The target is an FHA domain-containing protein from Mycobacterium, and the sequence shown may be only one domain of it.

Target sequence: MTRAPQPVLTVRTGPVQRTFSAGRDVIVGSDMAADLRIAHPLVGRAHLLLRFEQGNWIAIDNNSPNGIFVDGRRVPLVDIHDGLTVNLARPDGPRVAFEVGHHQGIVGLIPETDRIPAAEPPPPSPPGCR

The binder is an 80-residue minibinder with three helices.

Starting sequence: QEERRRREEEEWRQYDAQFDAEYDQSRAQFQQQYAQMLAQGMTEEEIQRAALRRDEEFERRYYALPPAQRYWYRRRRQQQ

Modelled complex:
């Protein structure tokens, strides 16, 4: 039985790599809550937003303090093709590299980075959440 | 009991706010030093390593928190 391939995006910065499936926006930045963290003084807390839209991944400058750059040019967004590299904060700033692909339908087999905990506990009831 | 839960949740909010303030202050201090580090001859690689060393202590503190508190933190930050 054949499942439809799921679009995935592999994102690499330095020694860190994570693979994401389509479904929710991905945040790359310095915040502890970012989906892929970059510890750089010029990188914003939620600097880069990755979105799957209409069959394509796009990388969006998420109102960062210093912007994103492709081939040395500042851009507000860029379509992600396999092998794209983006610099954050400066034309020669931290590099983020992309690999575009599809995963055959097995949930939970997408590779994880070394730093991401494999499981979070069930959420508690947050204060004021109704 | 509900009163204990309410007190615990308030403690988490206070801790998270202080943690964020300290982290933002550490990053702002490093940003203020960035141009000076370059002018003094530090390479981008050396500056990145220094940034990683500062960040490791905050990361260690974050992952030392109870998993429930970390989940709460992530939910609040991602709603911004």
């Amino acid at each position: 039985m054949t499942r439809a391939p799921q679009p995935v995006l592999t994102v690499r910065t330095g020694p860190v790599q994570r693979t994401f499936s389509a479904g929710r926006d991905v945040i790359v930045g310095s915040d502890m809550a970012a989906d892929l963290r970059i510890a750089h003084p010029l990188v914003g807390r939620a600097h880069l937003l990755l979105r799957f839209e209409q069959g394509n991944w796009i990388a969006i400058d998420n109102n960062s303090p210093n912007g994103i750059f492709v081939d040395g040019r500042r851009v507000p967004l860029v379509d992600i093709h396999d092998g794209l590299t983006v610099n954050l904060a400066r034309p020669d700033g931290p590099r983020v590299a992309f690999e575009v692909g599809h995963h055959q339908g097995i949930v939970g087999l997408i590779p994880e980075t070394d730093r991401i905990p494999a499981a979070e506990p069930p959420p508690p009831s947050p204060p004021g959440c109704r | 009991q509900e009163e204990r839960r309410r007190r615990e949740e308030e403690e988490w909010r206070q801790y998270d706010a202080q943690f964020d303030a300290e982290y933002d202050q550490s990053r702002a201090q490093f940003q203020q030093q960035y141009a000076q580090m370059l002018a003094q001859g530090m390479t981008e690689e050396e500056i990145q390593r220094a940034a990683l060393r500062r960040d490791e202590e905050f990361e260690r503190r974050y992952y030392a928190l109870p998993p429930a508190q970390r989940y709460w933190y992530r939910r609040r930050r991602q709603q911004q």

The site consists mostly of target loops, running from S30 to R45 through a short strand, with further patches around R90 and the proline-rich tail. All structures and effects on binding here are computed predictions, not measurements. Each design is compared with the baseline, the best design up to that point, and substitutions are always in the binder.

Q: How should Y62E/A68D rank against the baseline in predicted binding?

A: Below it. Y62 in helix 2 lies against target M32, while A68 in helix 3 grazes target P121. The variant cannot be placed reliably. Acids may suit these nonpolar neighbours poorly, but either substitution could be responsible.

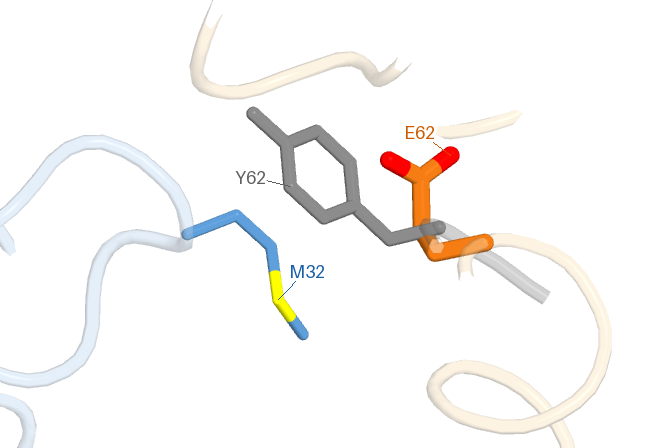
Y62E beside target M32, overlaid on the earlier pose, with the old side chain gray, the new one orange and target residues blue. Each close-up shows one of several predicted models, with close polar atoms joined by dashes; the text follows the consensus of the predictions, so the two can differ.

Q: Is R27P/Q78M expected to leave binding unaffected?

A: No, predicted binding drops. R27 in helix 1 hydrogen-bonds to target S30 and the V43 backbone; proline keeps neither bond and may distort the helix. M78 in helix 3 gains packing on target I27, D31, A33 and A46, but the pose shifts and binder D20 loses its salt bridge to target R45.

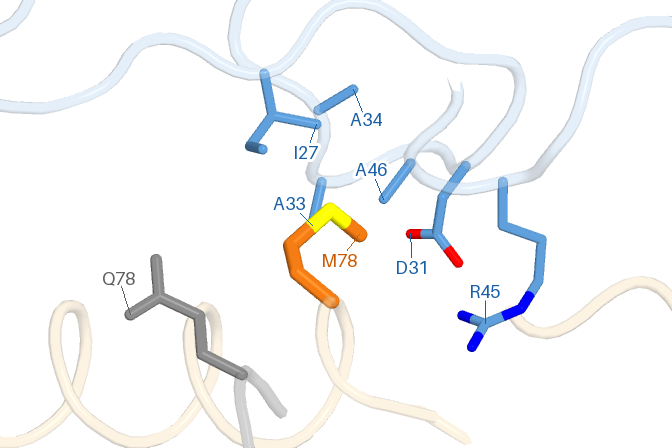
Q78M near target I27, D31, A33 and A46, with the old binder overlaid on the new pose.

Q: Weaker or stronger in the model: the binder with W12V/D24Q?

A: Stronger. In helix 1, V12 gives up the tryptophan's contact with target P124, and Q24 replaces a salt bridge to target R45 with packing. Elsewhere, binder R27 gains a hydrogen bond to the target A39 backbone, and binder E44 one to target H40. These may help, though neither substitution can be credited alone. This design becomes the baseline.

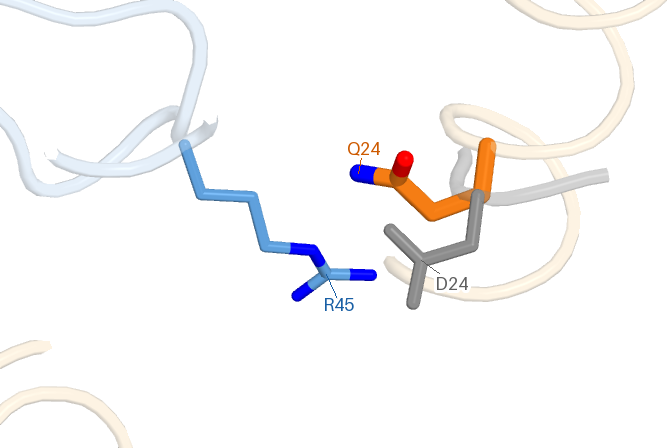
D24Q beside target R45.

Q: Would E44R likely compromise the binder's hold?

A: Yes, the predicted hold is far weaker. E44 in helix 2 bonds to target H40 and pairs with target R90, although it also sits near the like-charged target D92. With arginine, no dependable pose emerges, perhaps because a long, positive side chain clashes with target R90.

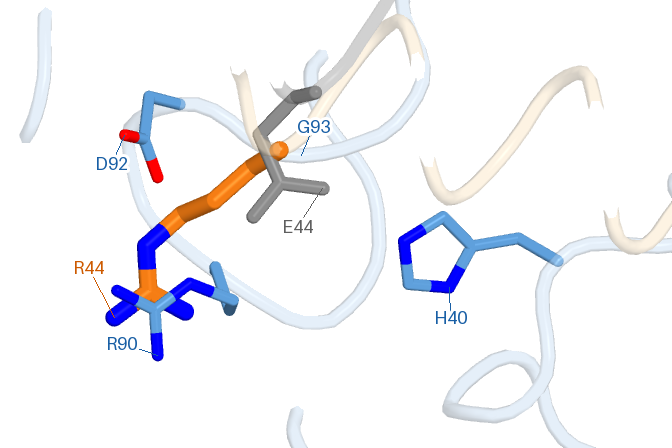
E44R among target H40, R90, D92 and G93, overlaid on the earlier pose.

Q: With I47F/A51S, would the modelled binder hold on more firmly?

A: No, less firmly. In helix 2, F47 adds target H40 to the isoleucine's contact with target P41, and S51 still rests on target A39. However, binder R27 loses its bond to the target A39 backbone, so the extra bulk may disturb this loop's fit.

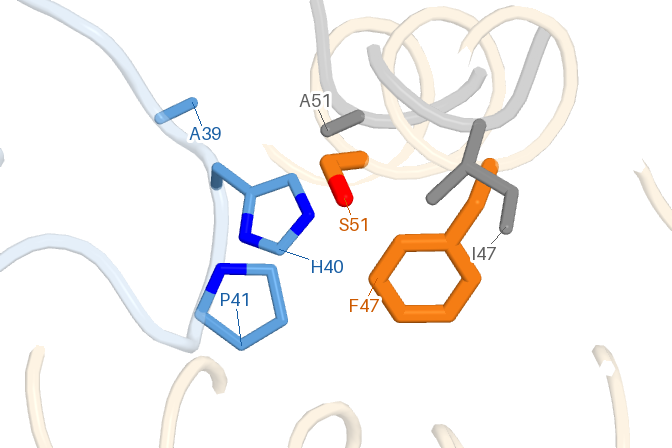
I47F/A51S against target A39, H40 and P41.

Q: Where does A51I rank in predicted binding?

A: Below the baseline. Alanine touches only target A39, whereas isoleucine also reaches target H40 and P41. Meanwhile, the salt bridge from binder D20 to target R45 disappears. A small residue probably lets helix 2 sit better against the loop.

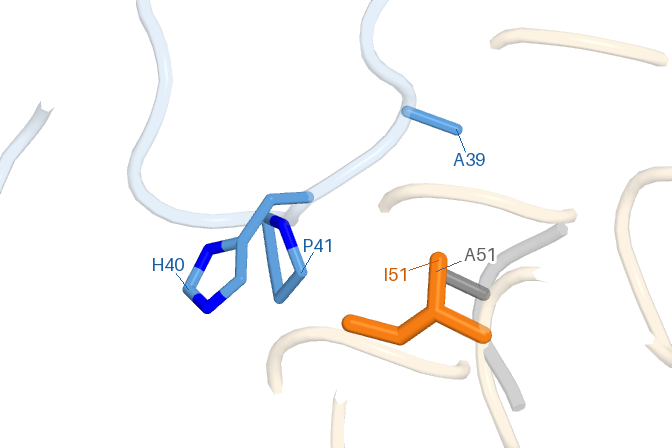
A51I against target A39, H40 and P41.

Q: Does F19Y/E44G leave predicted binding unchanged?

A: No, it falls. F19 in helix 1 packs against target M32, which tyrosine only brushes. Glycine at 44 abandons the bonds to target H40 and R90. Both positions lose contact, and their effects cannot be separated.

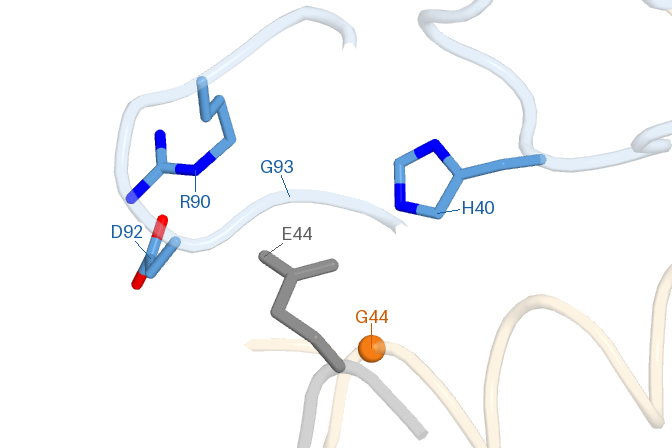
E44G near target H40, R90, D92 and G93.

Q: Is the binder with Q31F predicted to be weaker or stronger?

A: Weaker. Q31 in helix 1 rests on target P41, and phenylalanine spreads onto target A39 and H40 too. The pose moves, costing binder Y23 its bonds to target S30 and R37, and binder R27 its bond to target A39. The added packing seems a poor trade.

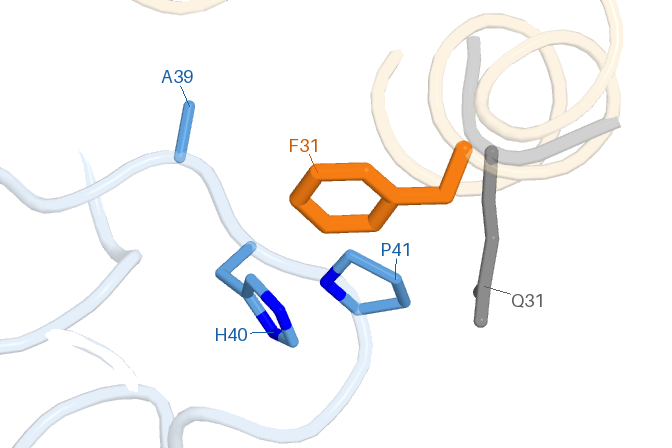
Q31F at target A39, H40 and P41, with the old binder overlaid on the new pose.

Q: Is E59L likely to loosen the binder's grip?

A: Yes, greatly, according to the prediction. E59 in helix 2 both packs and forms a salt bridge with target R37. Leucine cannot pair with a charge, and the binder's placement becomes uncertain, suggesting that this salt bridge is an anchor.

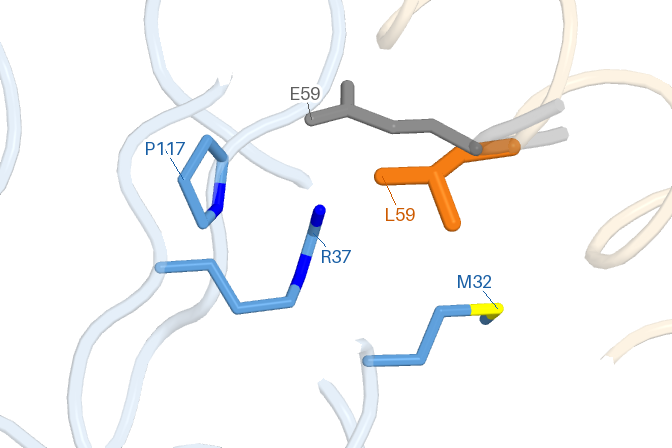
E59L near target M32, R37 and P117.

Q: Would R27D give a firmer predicted hold?

A: No, a much looser one. In this baseline, R27 hydrogen-bonds to target S30 and the backbone of target A39, H40, P41 and V43. Aspartate yields no reliable pose, probably because it is short and cannot donate hydrogen bonds to backbone carbonyls.

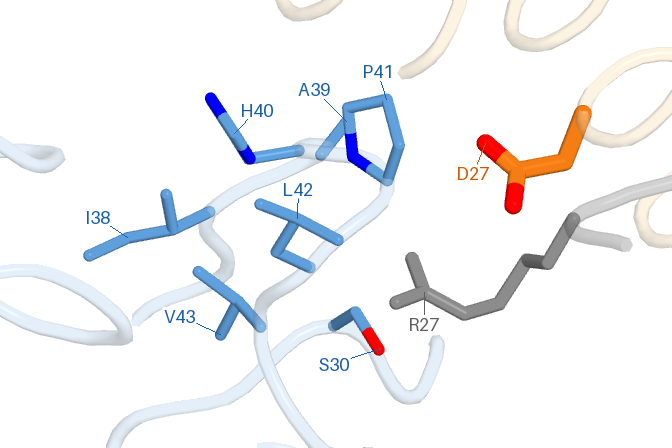
R27D facing target S30 and residues I38 to V43.

Q: How does R27Q compare with the baseline in computed binding?

A: It ranks far below. Glutamine can donate hydrogen bonds, yet it merely skims target S30 and H40, and the arginine's network is gone. Polarity alone appears insufficient: the loop seems to need arginine's reach and multiple donors.

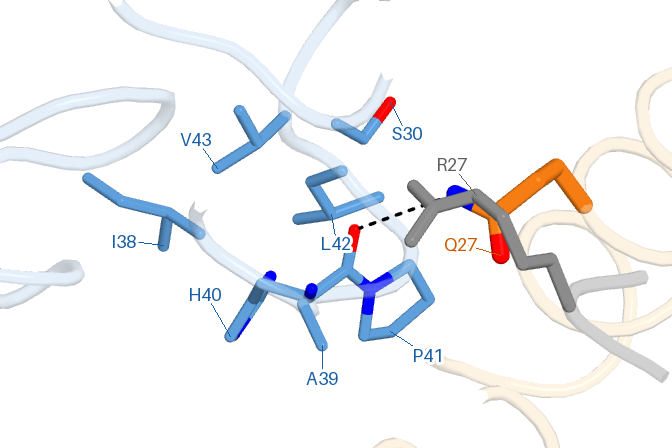
R27Q facing target S30 and residues I38 to V43.

Q: Would binding be unaffected by F30K?

A: No, it is predicted to drop sharply. Like F30 in helix 1, lysine contacts target P41, but the binder shifts and its W72 leaves target P123. A flat aromatic ring probably seats the proline better than a flexible, charged chain does.

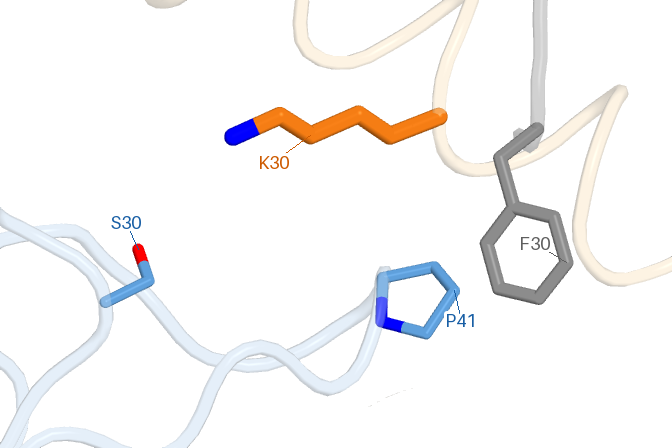
F30K near target S30 and P41, with the old binder overlaid on the new pose.

Q: Weaker or stronger, by prediction: the binder with P66L?

A: Weaker. Position 66 lies in the loop between helices 2 and 3, and neither residue touches the target consistently. The contacts do not explain the result; proline may help shape the binder's own turn.

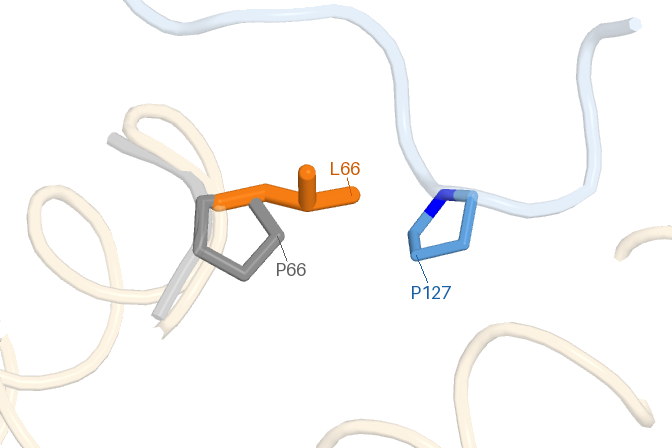
P66L with target P127.

Q: Would Q48E be expected to compromise the hold?

A: No, the predicted hold tightens. Both side chains at this helix 2 position touch target H40 and P94 only lightly. Binder L52 gains packing on target A39 and binder E59 on target M32, but the same happens with P66L, so the cause is unclear. Q48E joins W12V/D24Q in the baseline.

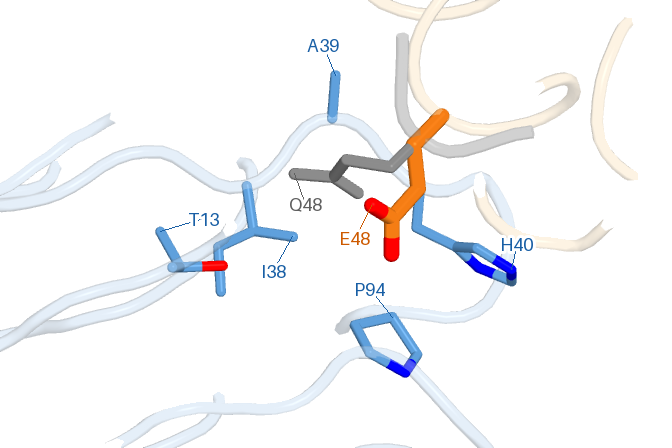
Q48E near target I38, A39, H40 and P94.

Q: With D55Y/R74G, is the binder predicted to grip more firmly?

A: No, far less firmly. D55 in helix 2 forms a salt bridge with target R37, and R74 in helix 3 lies against target A33. The variant has no trustworthy pose. Losing an acid at target R37 echoes E59L, although glycine could also weaken helix 3.

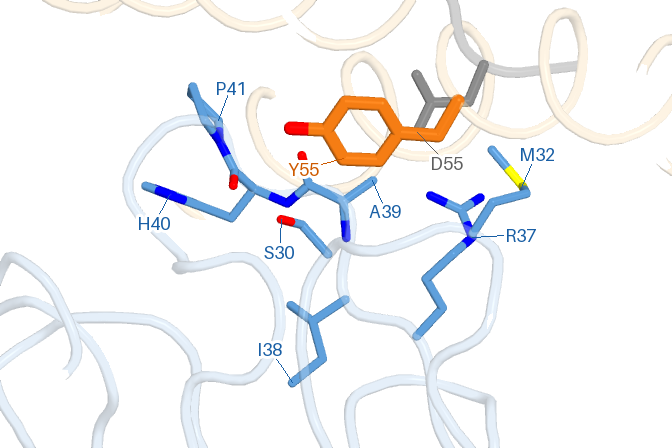
D55Y near target R37, I38 and A39, overlaid on the earlier pose.

Q: How should R5A/F19V rank in modelled binding?

A: Far below the baseline. Position 5 in helix 1 has no lasting target contact with either residue. Valine at 19 loses the packing on target M32, and the pose changes. That loss is the likelier cause, in keeping with F19Y, though neither is tested alone.

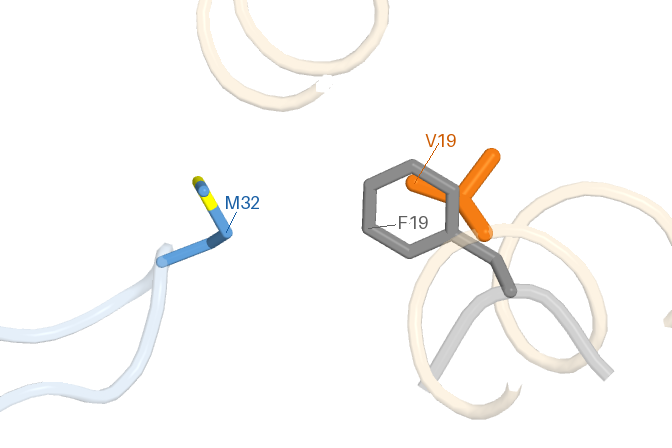
F19V beside target M32.

Q: Is it true that Y23P leaves predicted binding as it is?

A: No, it falls steeply. Y23 in helix 1 packs on target M32 and hydrogen-bonds to target R37 and the S30 backbone. Proline leaves the pose unresolved, plausibly because it both removes these contacts and disrupts the helix.

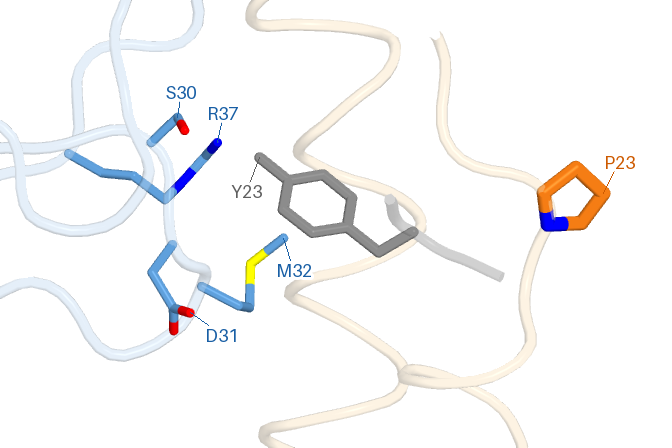
Y23P near target S30, M32 and R37, overlaid on the earlier pose.

Q: Does the model make the binder with E44N weaker or stronger?

A: Stronger. In this baseline, E44 bonds to target H40 but sits near the negative target D92. Asparagine keeps that bond, adds bonds to the target D92 and G93 backbone, and packs on target H40, G93 and P94. A neutral amide probably relieves repulsion while offering a donor. Binder E48 also gains a bond to the target A39 backbone. E44N is kept.

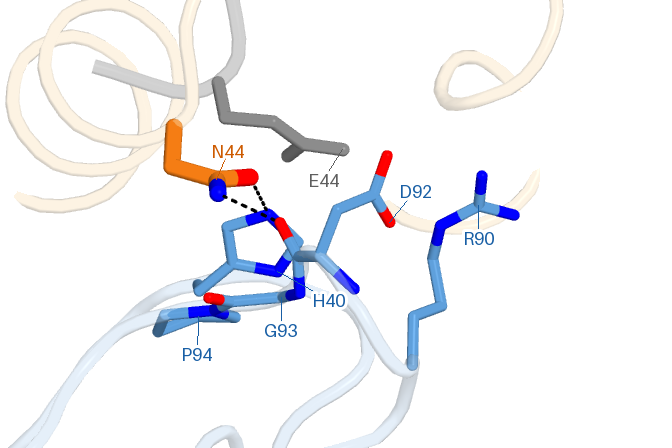
E44N among target H40, R90, D92, G93 and P94.

The best design overall carries W12V/D24Q/E44N/Q48E. Its predicted binding is far better than that of the starting design, and its interface is modelled with confidence.

Final sequence: QEERRRREEEEVRQYDAQFDAEYQQSRAQFQQQYAQMLAQGMTNEEIERAALRRDEEFERRYYALPPAQRYWYRRRRQQQ

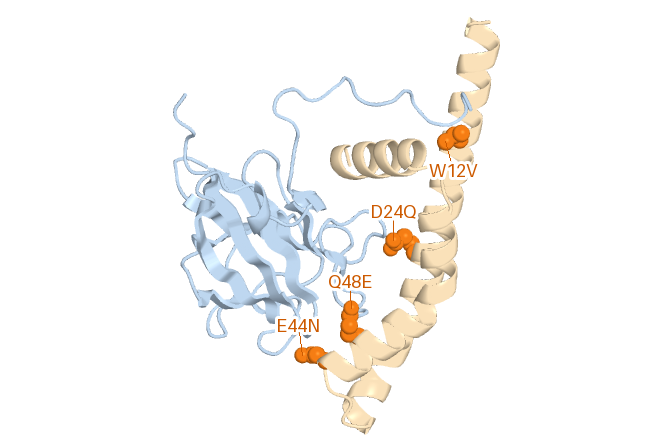
The final complex, with the target pale blue, the binder pale orange and side chains that differ from the start as orange spheres.

The predictions favor a binder that engages the backbone of the target's A39 to V43 loop with an arginine at 27, and meets target R37 with an acid at 59 and probably another at 55. They favor aromatic side chains at binder 30, against target P41, and at 23, against target M32. Substitutions tested only in pairs suggest keeping the binder's F19 and Y62 on that methionine too. Binder 44 does best as a short, neutral amide bonding to target H40 and the D92 and G93 backbone. Glutamate is preferred to glutamine at binder 48, and V12 with Q24 is favored as a pair. Binder W72 lines the target's proline-rich tail, but its contribution is untested.

The predictions argue against extra bulk at binder 31 and 51, and possibly 47, where more contact with the loop comes with lost polar bonds elsewhere. They also disfavor arginine at 44, lysine at 30, proline at 23 or 27 in helix 1, and leucine in place of the binder's loop proline at 66.